# Side-chain changes in a minibinder against Chaetothyriales phosphoglycerate mutase

The starting design was a 68-residue minibinder that sat on a site formed mostly by loops of phosphoglycerate mutase from Chaetothyriales.

Target sequence: MSGSKVFLLRHAESQHNVDKNFERLDPALTESGTKAAGQLASSFPEPDSVGVVLSSPSQRAIQTAFAVFPNVLDRRYFDPASGNGVEAGAVFIVDPDAQERSALPCDTCSTRESLQQIFPYIDFSPLSDAEDATWRSKTGSYSDHDEAVKMRAMRLRETLEKLVASCEKSSRPNVALVTHGVFMKALTNDSSIDLPRPGWAAYRIQKGDDGNVVLVAAD

Starting design: KELDEPMVKLIKRIVKKHGLKSPEDFVDFMHNRPDLFPDDFVDALKENFTNEQLKEEIKKNLGEEDFQ

Computed backbone of the complex, before any changes:
Amino acid sequence: MSGSKVFLLRHAESQHNVDKNFERLDPALTESGTKAAGQLASSFPEPDSVGVVLSSPSQRAIQTAFAVFPNVLDRRYFDPASGNGVEAGAVFIVDPDAQERSALPCDTCSTRESLQQIFPYIDFSPLSDAEDATWRSKTGSYSDHDEAVKMRAMRLRETLEKLVASCEKSSRPNVALVTHGVFMKALTNDSSIDLPRPGWAAYRIQKGDDGNVVLVAAD
Amino acid sequence: KELDEPMVKLIKRIVKKHGLKSPEDFVDFMHNRPDLFPDDFVDALKENFTNEQLKEEIKKNLGEEDFQ
């Protein structure tokens, strides 16, 4: 078992959580949600041990990542005048496999171009702009069908395995993932997981006898 | 306690998407497949309604055409 941890985080409170308007496209954090994410930054365990912050491409997940990790993430991801970010800090990565399950507008991400305008210091080049229909339209392998969600969760666990392997001998051996409440159930194979907004739980990567990657709860 | 307009619209969408045939089917589906609902929605329904209250609210707000 690798000694590296994967911290799973649930995004903070967003506007659609408060007003229950699921037609809001890619809703942002509320002011209260931003404040709560900032408070979580103060209590997050081992923040200096995090080498990679992986996030869903939704605004609320990215905003949560930056509110929780302003003193963990590399300085390149912040306005130079902000005073945020760390020299040789954690790398920030966006992965559409970490999206929420449903295809409702609230769970549909903004375009790559809109995200780049909202977050000018983040590299969104890993998101396909030619085929953004599937990761944004939530069709094909990104659909909410059971097998598609199972396969997407499996792909993300494999991504986490690779990231842990790349970090495990460094001074920042841990990975943080910011994702969503429903998808987290598929990712962990635990239908009972129910973290606060925002909240975290720690896991370790294991490879089972069948070669499948699993997340195992850690201290 | 009453379902508000956004909740009614979402319930209609879920009923149509999954071919649910009655208020009873909706309540059973909600309990058996909460992962097919938007995050928060099932908890909000359970916090505000008993199963019987929810069936009654669905009867009030959805018609036969919604359960086709």
């Amino acid at each position: 078992m690798s000694g590296s941890k994967v911290f799973l985080l649930r995004h903070a409170e967003s506007q659609h959580n408060v007003d229950k308007n699921f037609e809001r496209l890619d809703p942002a954090l509320t002011e209260s949600g931003t404040k709560a994410a900032g408070q979580l930054a103060s209590s997050f365990p081992e923040p200096d041990s995090v080498g990679v912050v992986l996030s869903s491409p939704s605004q609320r997940a990215i905003q949560t990542a930056f509110a929780v990790f302003p003193n963990v993430l590399d300085r390149r991801y912040f306005d130079p005048a902000s005073g945020n970010g760390v020299e040789a800090g954690a790398v920030f990565i966006v992965d559409p496999d970490a999206q929420e399950r449903s295809a409702l507008p609230c769970d549909t991400c903004s375009t790559r171009e809109s995200l780049q305008q909202i977050f000018p210091y983040i590299d969104f080049s890993p998101l396909s702009d030619a085929e953004d229909a599937t990761w944004r339209s939530k069709t094909g392998s990104y659909s909410d069908h059971d097998e598609a969600v199972k396969m997407r969760a499996m792909r993300l666990r494999e991504t986490l395995e690779k990231l842990v392997a790349s970090c495990e001998k460094s001074s920042r051996p841990n990975v943080a993932l910011v994702t969503h409440g429903v998808f987290m159930k598929a990712l962990t194979n635990d239908s009972s997981i129910d973290l606060p907004r925002p909240g975290w739980a720690a896991y370790r990567i294991q490879k089972g006898d069948d070669g499948n990657v699993v997340l195992v709860a850690a201290d | 306690k009453e379902l508000d307009e956004p909740m009614v619209k979402l319930i209609k969408r879920i009923v149509k998407k999954h071919g649910l045939k009655s208020p009873e089917d909706f309540v059973d589906f909600m309990h058996n497949r909460p992962d097919l609902f938007p995050d928060d929605f099932v908890d909000a329904l359970k916090e505000n309604f008993t199963n019987e209250q929810l069936k009654e609210e669905i009867k009030k707000n959805l018609g036969e055409e919604d359960f086709q």

The binder's first helix lay against target Lys20, Phe22, Glu23 and Leu104. A binder loop reached target Arg10, Arg101 and Arg197, and the beginning of the third helix met target Phe22. All structures and effects were computed rather than measured, with designs compared by their predicted interfaces. Each change was made to the best design so far, called the reference.

## F41M

Binder Phe41, in the third helix, rested against target Phe22. With methionine there, the design scored above the start and became the reference. Met41 kept that contact, while binder Met7 shifted from target Lys20 to Phe22 and binder Leu10 reached target Glu23. A flexible side chain may have let the binder settle better around the target's ring.

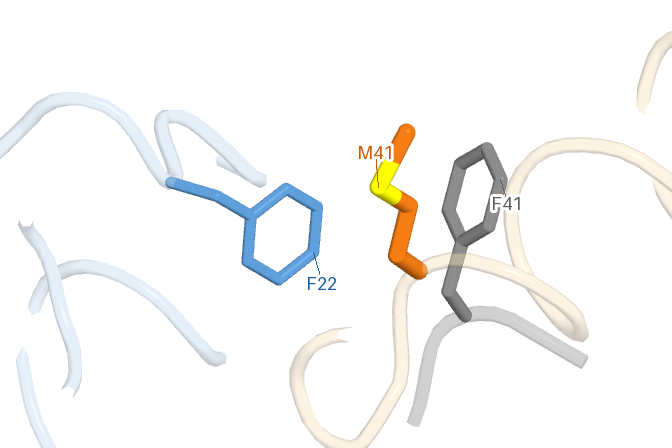
F41M beside target Phe22, with the old side chain in gray, the new one in orange and the target in blue. In every panel, a dashed line is a polar contact in that particular model; the description keeps to bonds found in a majority of the models.

## P6Y

Tyrosine replaced binder Pro6, which touched target Asn21 from the first helix. Predicted binding was much weaker. Tyr6 still met Asn21, but contacts elsewhere with target Phe22, Glu23 and Cys106 were lost, suggesting that the large ring disturbed how the binder sat.

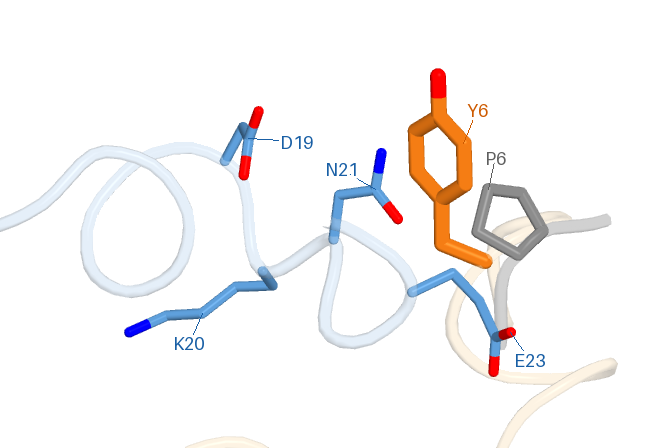
P6Y with target Asp19, Lys20, Asn21 and Glu23.

## P6T

The same proline next to target Asn21 was changed to threonine. This design was a poorer predicted binder, and Pro6 stayed. Thr6 also touched Asn21, so the contacts did not explain the drop. Proline's rigid backbone may have helped shape this part of the helix.

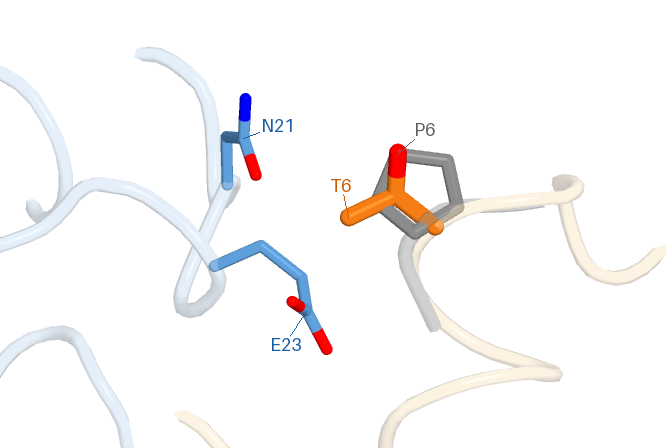
P6T near target Asn21 and Glu23.

## D40H

Histidine replaced binder Asp40, a loop residue that hydrogen-bonded to target Asn17, formed salt bridges with Lys20 and Arg197, and touched Phe22. The modelled interaction got much weaker. His40 merely leaned on Arg197, probably because a largely neutral ring could not stand in for a carboxylate between positive side chains.

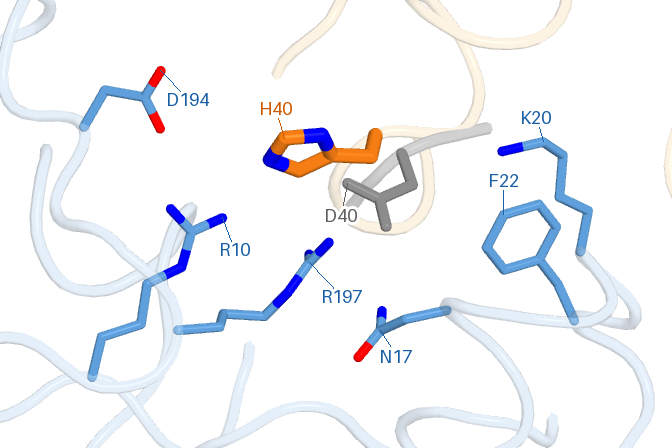
D40H among target Asn17, Lys20, Phe22 and Arg197.

## K46V

Binder Lys46, in the third helix, had no lasting contact with the target and was changed to valine. Predicted binding was essentially unchanged, and the change was not kept. Val46 did not engage the target either, which likely explained the tolerance.

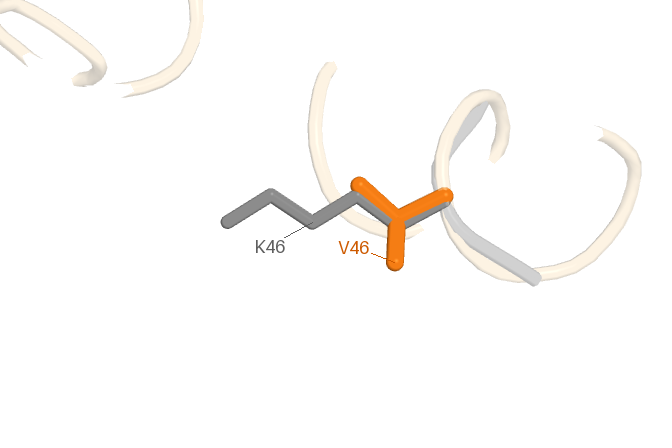
K46V, with no target residue near enough to be shown.

## A44Y

Binder Ala44, also in the third helix, lay against target Lys20. Tyrosine at this position improved predicted binding and joined Met41 in the reference. Tyr44 kept the Lys20 contact, and binder Arg13 took over from Leu10 in packing against target Glu23. The ring plausibly offered the lysine's hydrocarbon stem more surface than a methyl group could.

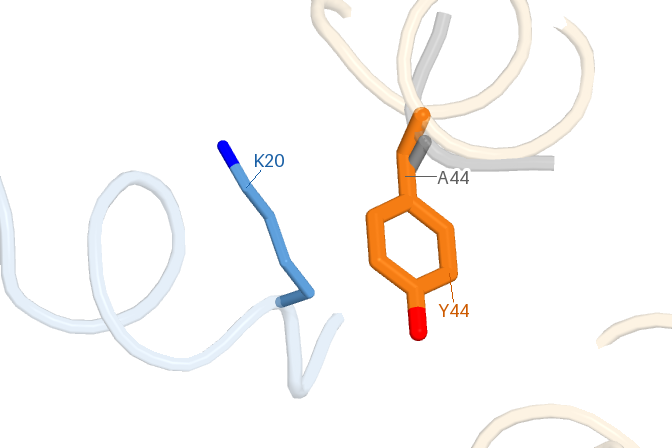
A44Y next to target Lys20.

## K9L

Leucine replaced binder Lys9, which touched target Glu23 from the first helix. The design scored about level with the reference, so Lys9 was retained. Leu9 made the same contact, suggesting that a positive charge added little here despite the neighbouring acid.

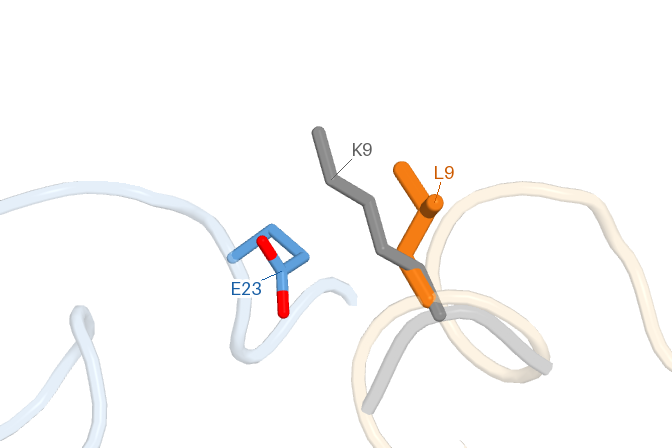
K9L beside target Glu23.

## D39N

In the binder loop, Asp39 formed salt bridges with target Arg10 and Arg197 and touched Val182, while lying near the similarly charged Glu100. Changing it to asparagine greatly reduced predicted binding. Asn39 only grazed these residues and target Phe22. Because the amide is nearly the same size as the acid, the missing charge was the likely cause.

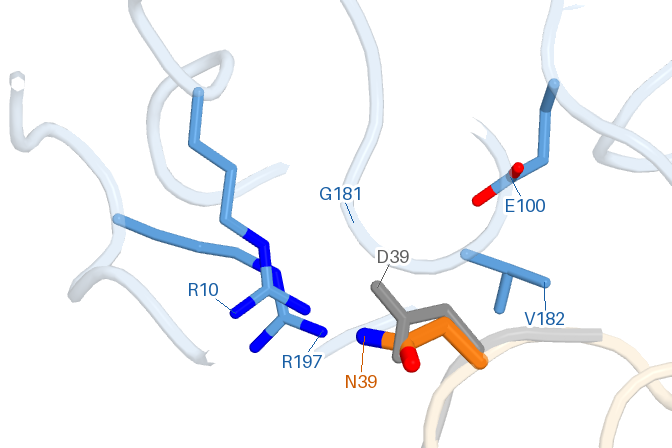
D39N with target Arg10, Glu100, Val182 and Arg197.

## D40N

Asparagine was next placed at binder Asp40, the partner of target Asn17, Lys20, Phe22 and Arg197. The result was a much poorer predicted binder. Asn40 hydrogen-bonded to the Asn17 backbone and still touched Phe22, but the salt bridges disappeared, as did first-helix packing against target Asn21 and Glu23. Hydrogen bonding apparently could not make up for the charge.

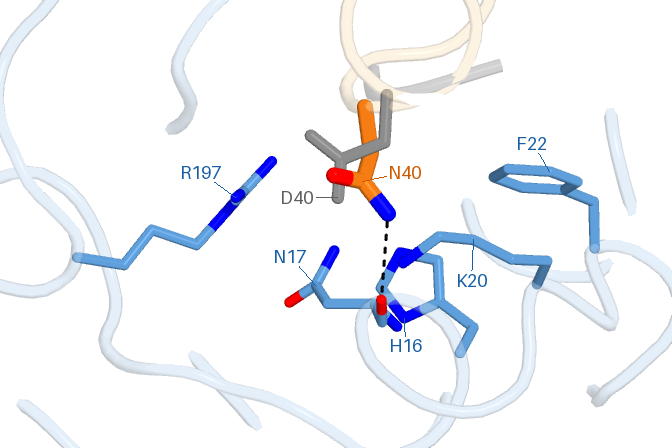
D40N with target Asn17, Lys20, Phe22 and Arg197.

## R13H

Binder Arg13, in the first helix, formed a salt bridge with target Glu23 and lay along Glu23, Leu104 and Pro105. With histidine in its place, the design scored far below the reference. His13 only brushed Leu104, and binder Pro6, Met7 and Ile14 lost target contacts. Histidine probably lacked the reach and charge to link these target loops.

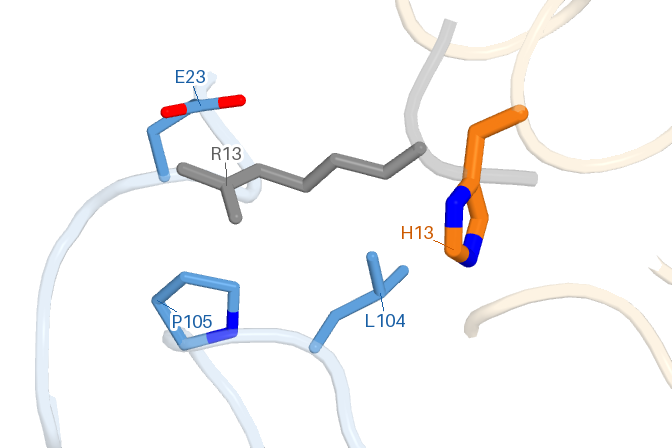
R13H facing target Glu23, Leu104 and Pro105.

## I14E

Glutamate replaced binder Ile14, a first-helix residue resting on target Leu104. Predicted binding was sharply reduced. Glu14 found no stable partner, and although binder Pro38 gained target Ser102, the first helix lost packing against target Asn21, Glu23 and Pro105. A charged group was presumably a poor match for the leucine's nonpolar surface.

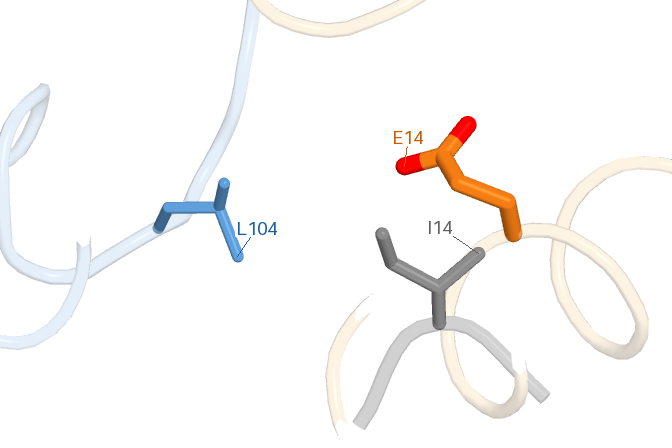
I14E near target Leu104.

## D39Y

Binder Asp39, paired with target Arg10 and Arg197, was changed to tyrosine. The modelled interaction got weaker. Tyr39 lay against target Arg10, Gly181 and Val182 and hydrogen-bonded to Asp194. These contacts may have partly offset the lost salt bridges, since the drop was smaller than with asparagine.

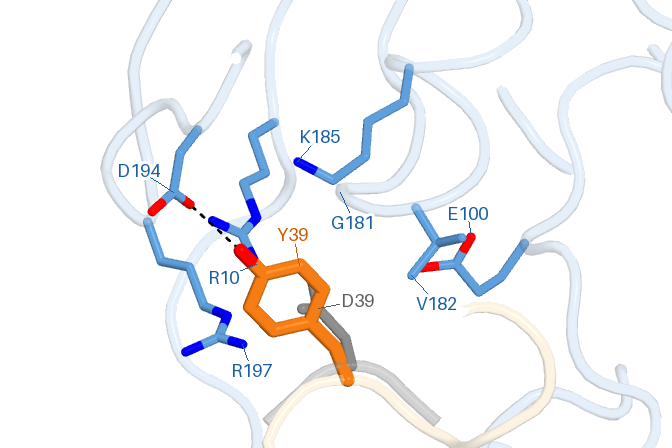
D39Y among target Arg10, Gly181, Val182, Asp194 and Arg197.

## D39H

Histidine then replaced the same aspartate between target Arg10 and Arg197. Predicted binding was far weaker, leaving Asp39 in the reference. His39 made only glancing contact with the arginines and with target Val182 and Asp194, and the first helix lost some packing. This again suggested a need for negative charge.

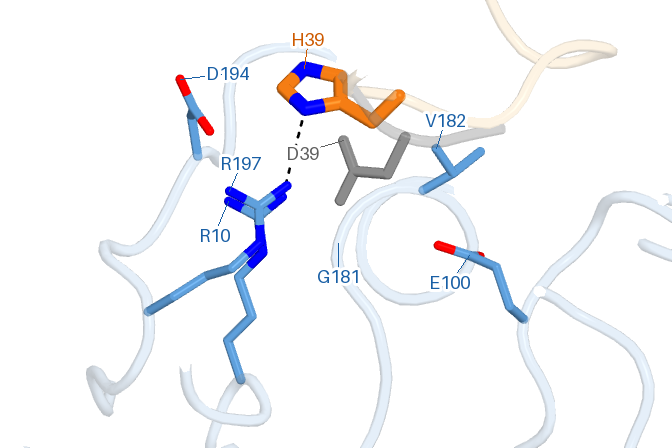
D39H with target Arg10, Val182, Asp194 and Arg197.

## Y44W

Binder Tyr44, which rested against target Lys20, was changed to tryptophan. The design scored far below the reference. Trp44 still touched Lys20, but binder Pro6, Arg13 and Ile14 lost their packing against target Asn21, Glu23 and Leu104, respectively. Making room for the larger ring may have displaced the first helix.

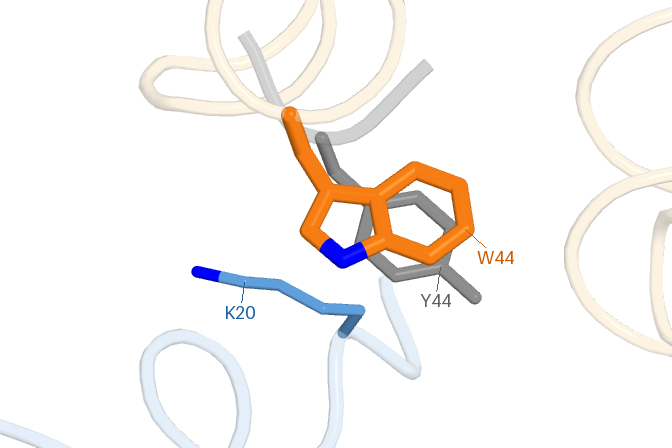
Y44W beside target Lys20.

## R13N

Asparagine replaced binder Arg13, which spanned target Glu23, Leu104 and Pro105. The modelled interaction became far weaker, and the arginine stayed. Asn13 held no persistent contact, and binder Pro6, Met7 and Ile14 lost theirs, as they had with histidine. A long, positive side chain seemed to help seat the whole helix.

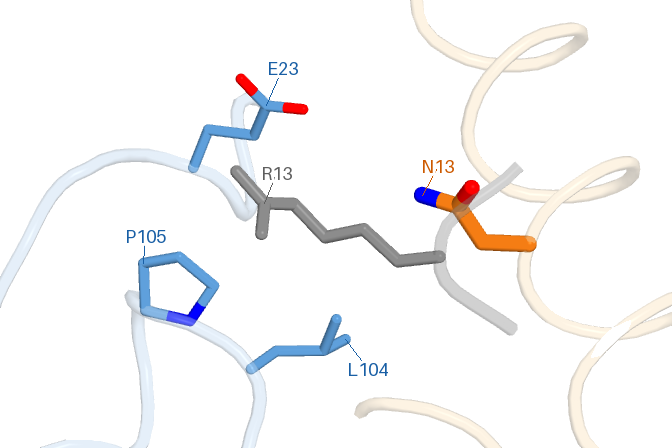
R13N with target Glu23, Leu104 and Pro105.

## L10S

Binder Leu10, in the first helix, touched target Phe22 and Leu104 and was changed to serine. Predicted binding was much stronger, and this design became the reference. Ser10 hydrogen-bonded to target Glu23, including through a backbone group. Binder Pro38 gained target Ser102, while binder Arg13 left target Leu104. The small polar residue probably suited Glu23 well enough to outweigh the lost hydrophobic packing.

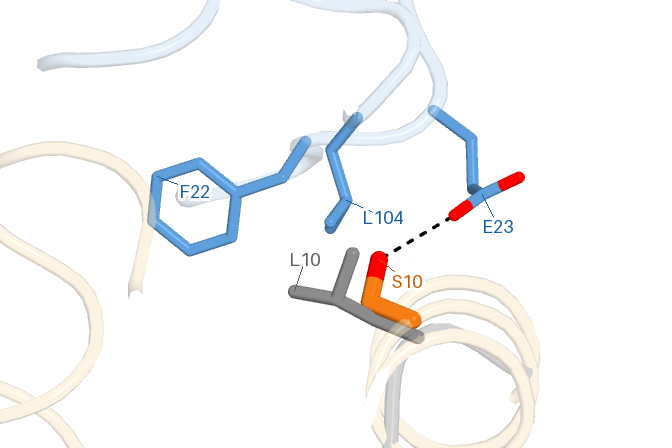
L10S among target Phe22, Glu23 and Leu104.

## R33N

Binder Arg33, in the loop, formed a salt bridge with target Asp146 but lay near the positive target Arg101. Asparagine there left predicted binding about the same and was not kept. Asn33 had no lasting contact, and binder Asp35 moved from target Arg101 and Asp146 to touch Val182 and pair with Lys185. The lost attraction and relieved repulsion may have cancelled out.

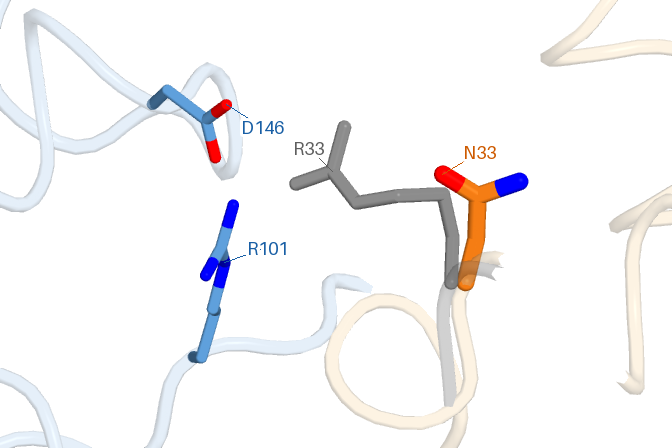
R33N near target Arg101 and Asp146.

## R33K

Lysine replaced the same arginine beside target Arg101 and Asp146. The design scored on a par with the reference, which kept Arg33. Lys33 preserved the Asp146 salt bridge, and binder Asp35 again switched its own from target Arg101 to Lys185. This region appeared to accept several arrangements of charge.

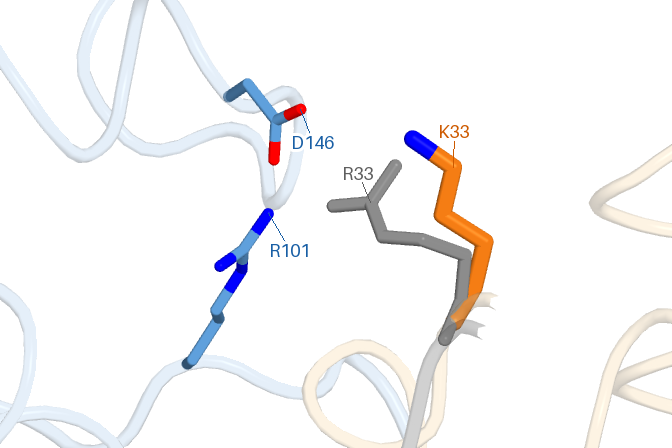
R33K near target Arg101 and Asp146.

## The design combining F41M, A44Y and L10S

The best design carried F41M, A44Y and L10S. It was a far better predicted binder than the start, and its interface was modelled with confidence.

Final design: KELDEPMVKSIKRIVKKHGLKSPEDFVDFMHNRPDLFPDDMVDYLKENFTNEQLKEEIKKNLGEEDFQ

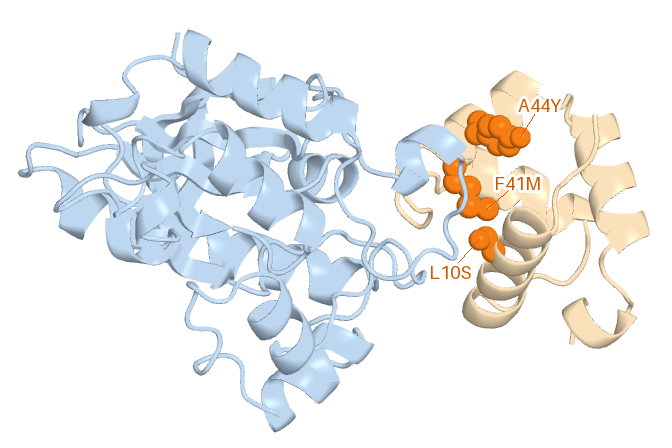
The whole final complex, with the target in pale blue, the binder in pale orange and the side chains changed by L10S, F41M and A44Y as orange spheres.

## What the target wanted from a binder

The predictions favored short acidic side chains in the binder loop, with Asp39 facing target Arg10 and Arg197, and Asp40 facing target Asn17, Lys20 and Arg197. In the first helix they favored a small hydrogen-bonding Ser10 and a long, positive Arg13 at target Glu23, a nonpolar Ile14 on target Leu104, and Pro6 beside target Asn21. In the third helix, flexible Met41 suited target Phe22 and aromatic Tyr44 suited target Lys20. Binder positions 9, 33 and 46 tolerated the changes tried.

The predictions argued against removing the charge at binder position 39 or 40, even with a near-identical shape, and against shorter neutral residues at 13, an acid at 14, or tyrosine or threonine at 6. Hydrophobic bulk was favored only where it appeared to fit: tyrosine was preferred to both alanine and tryptophan at 44, and serine to leucine at 10.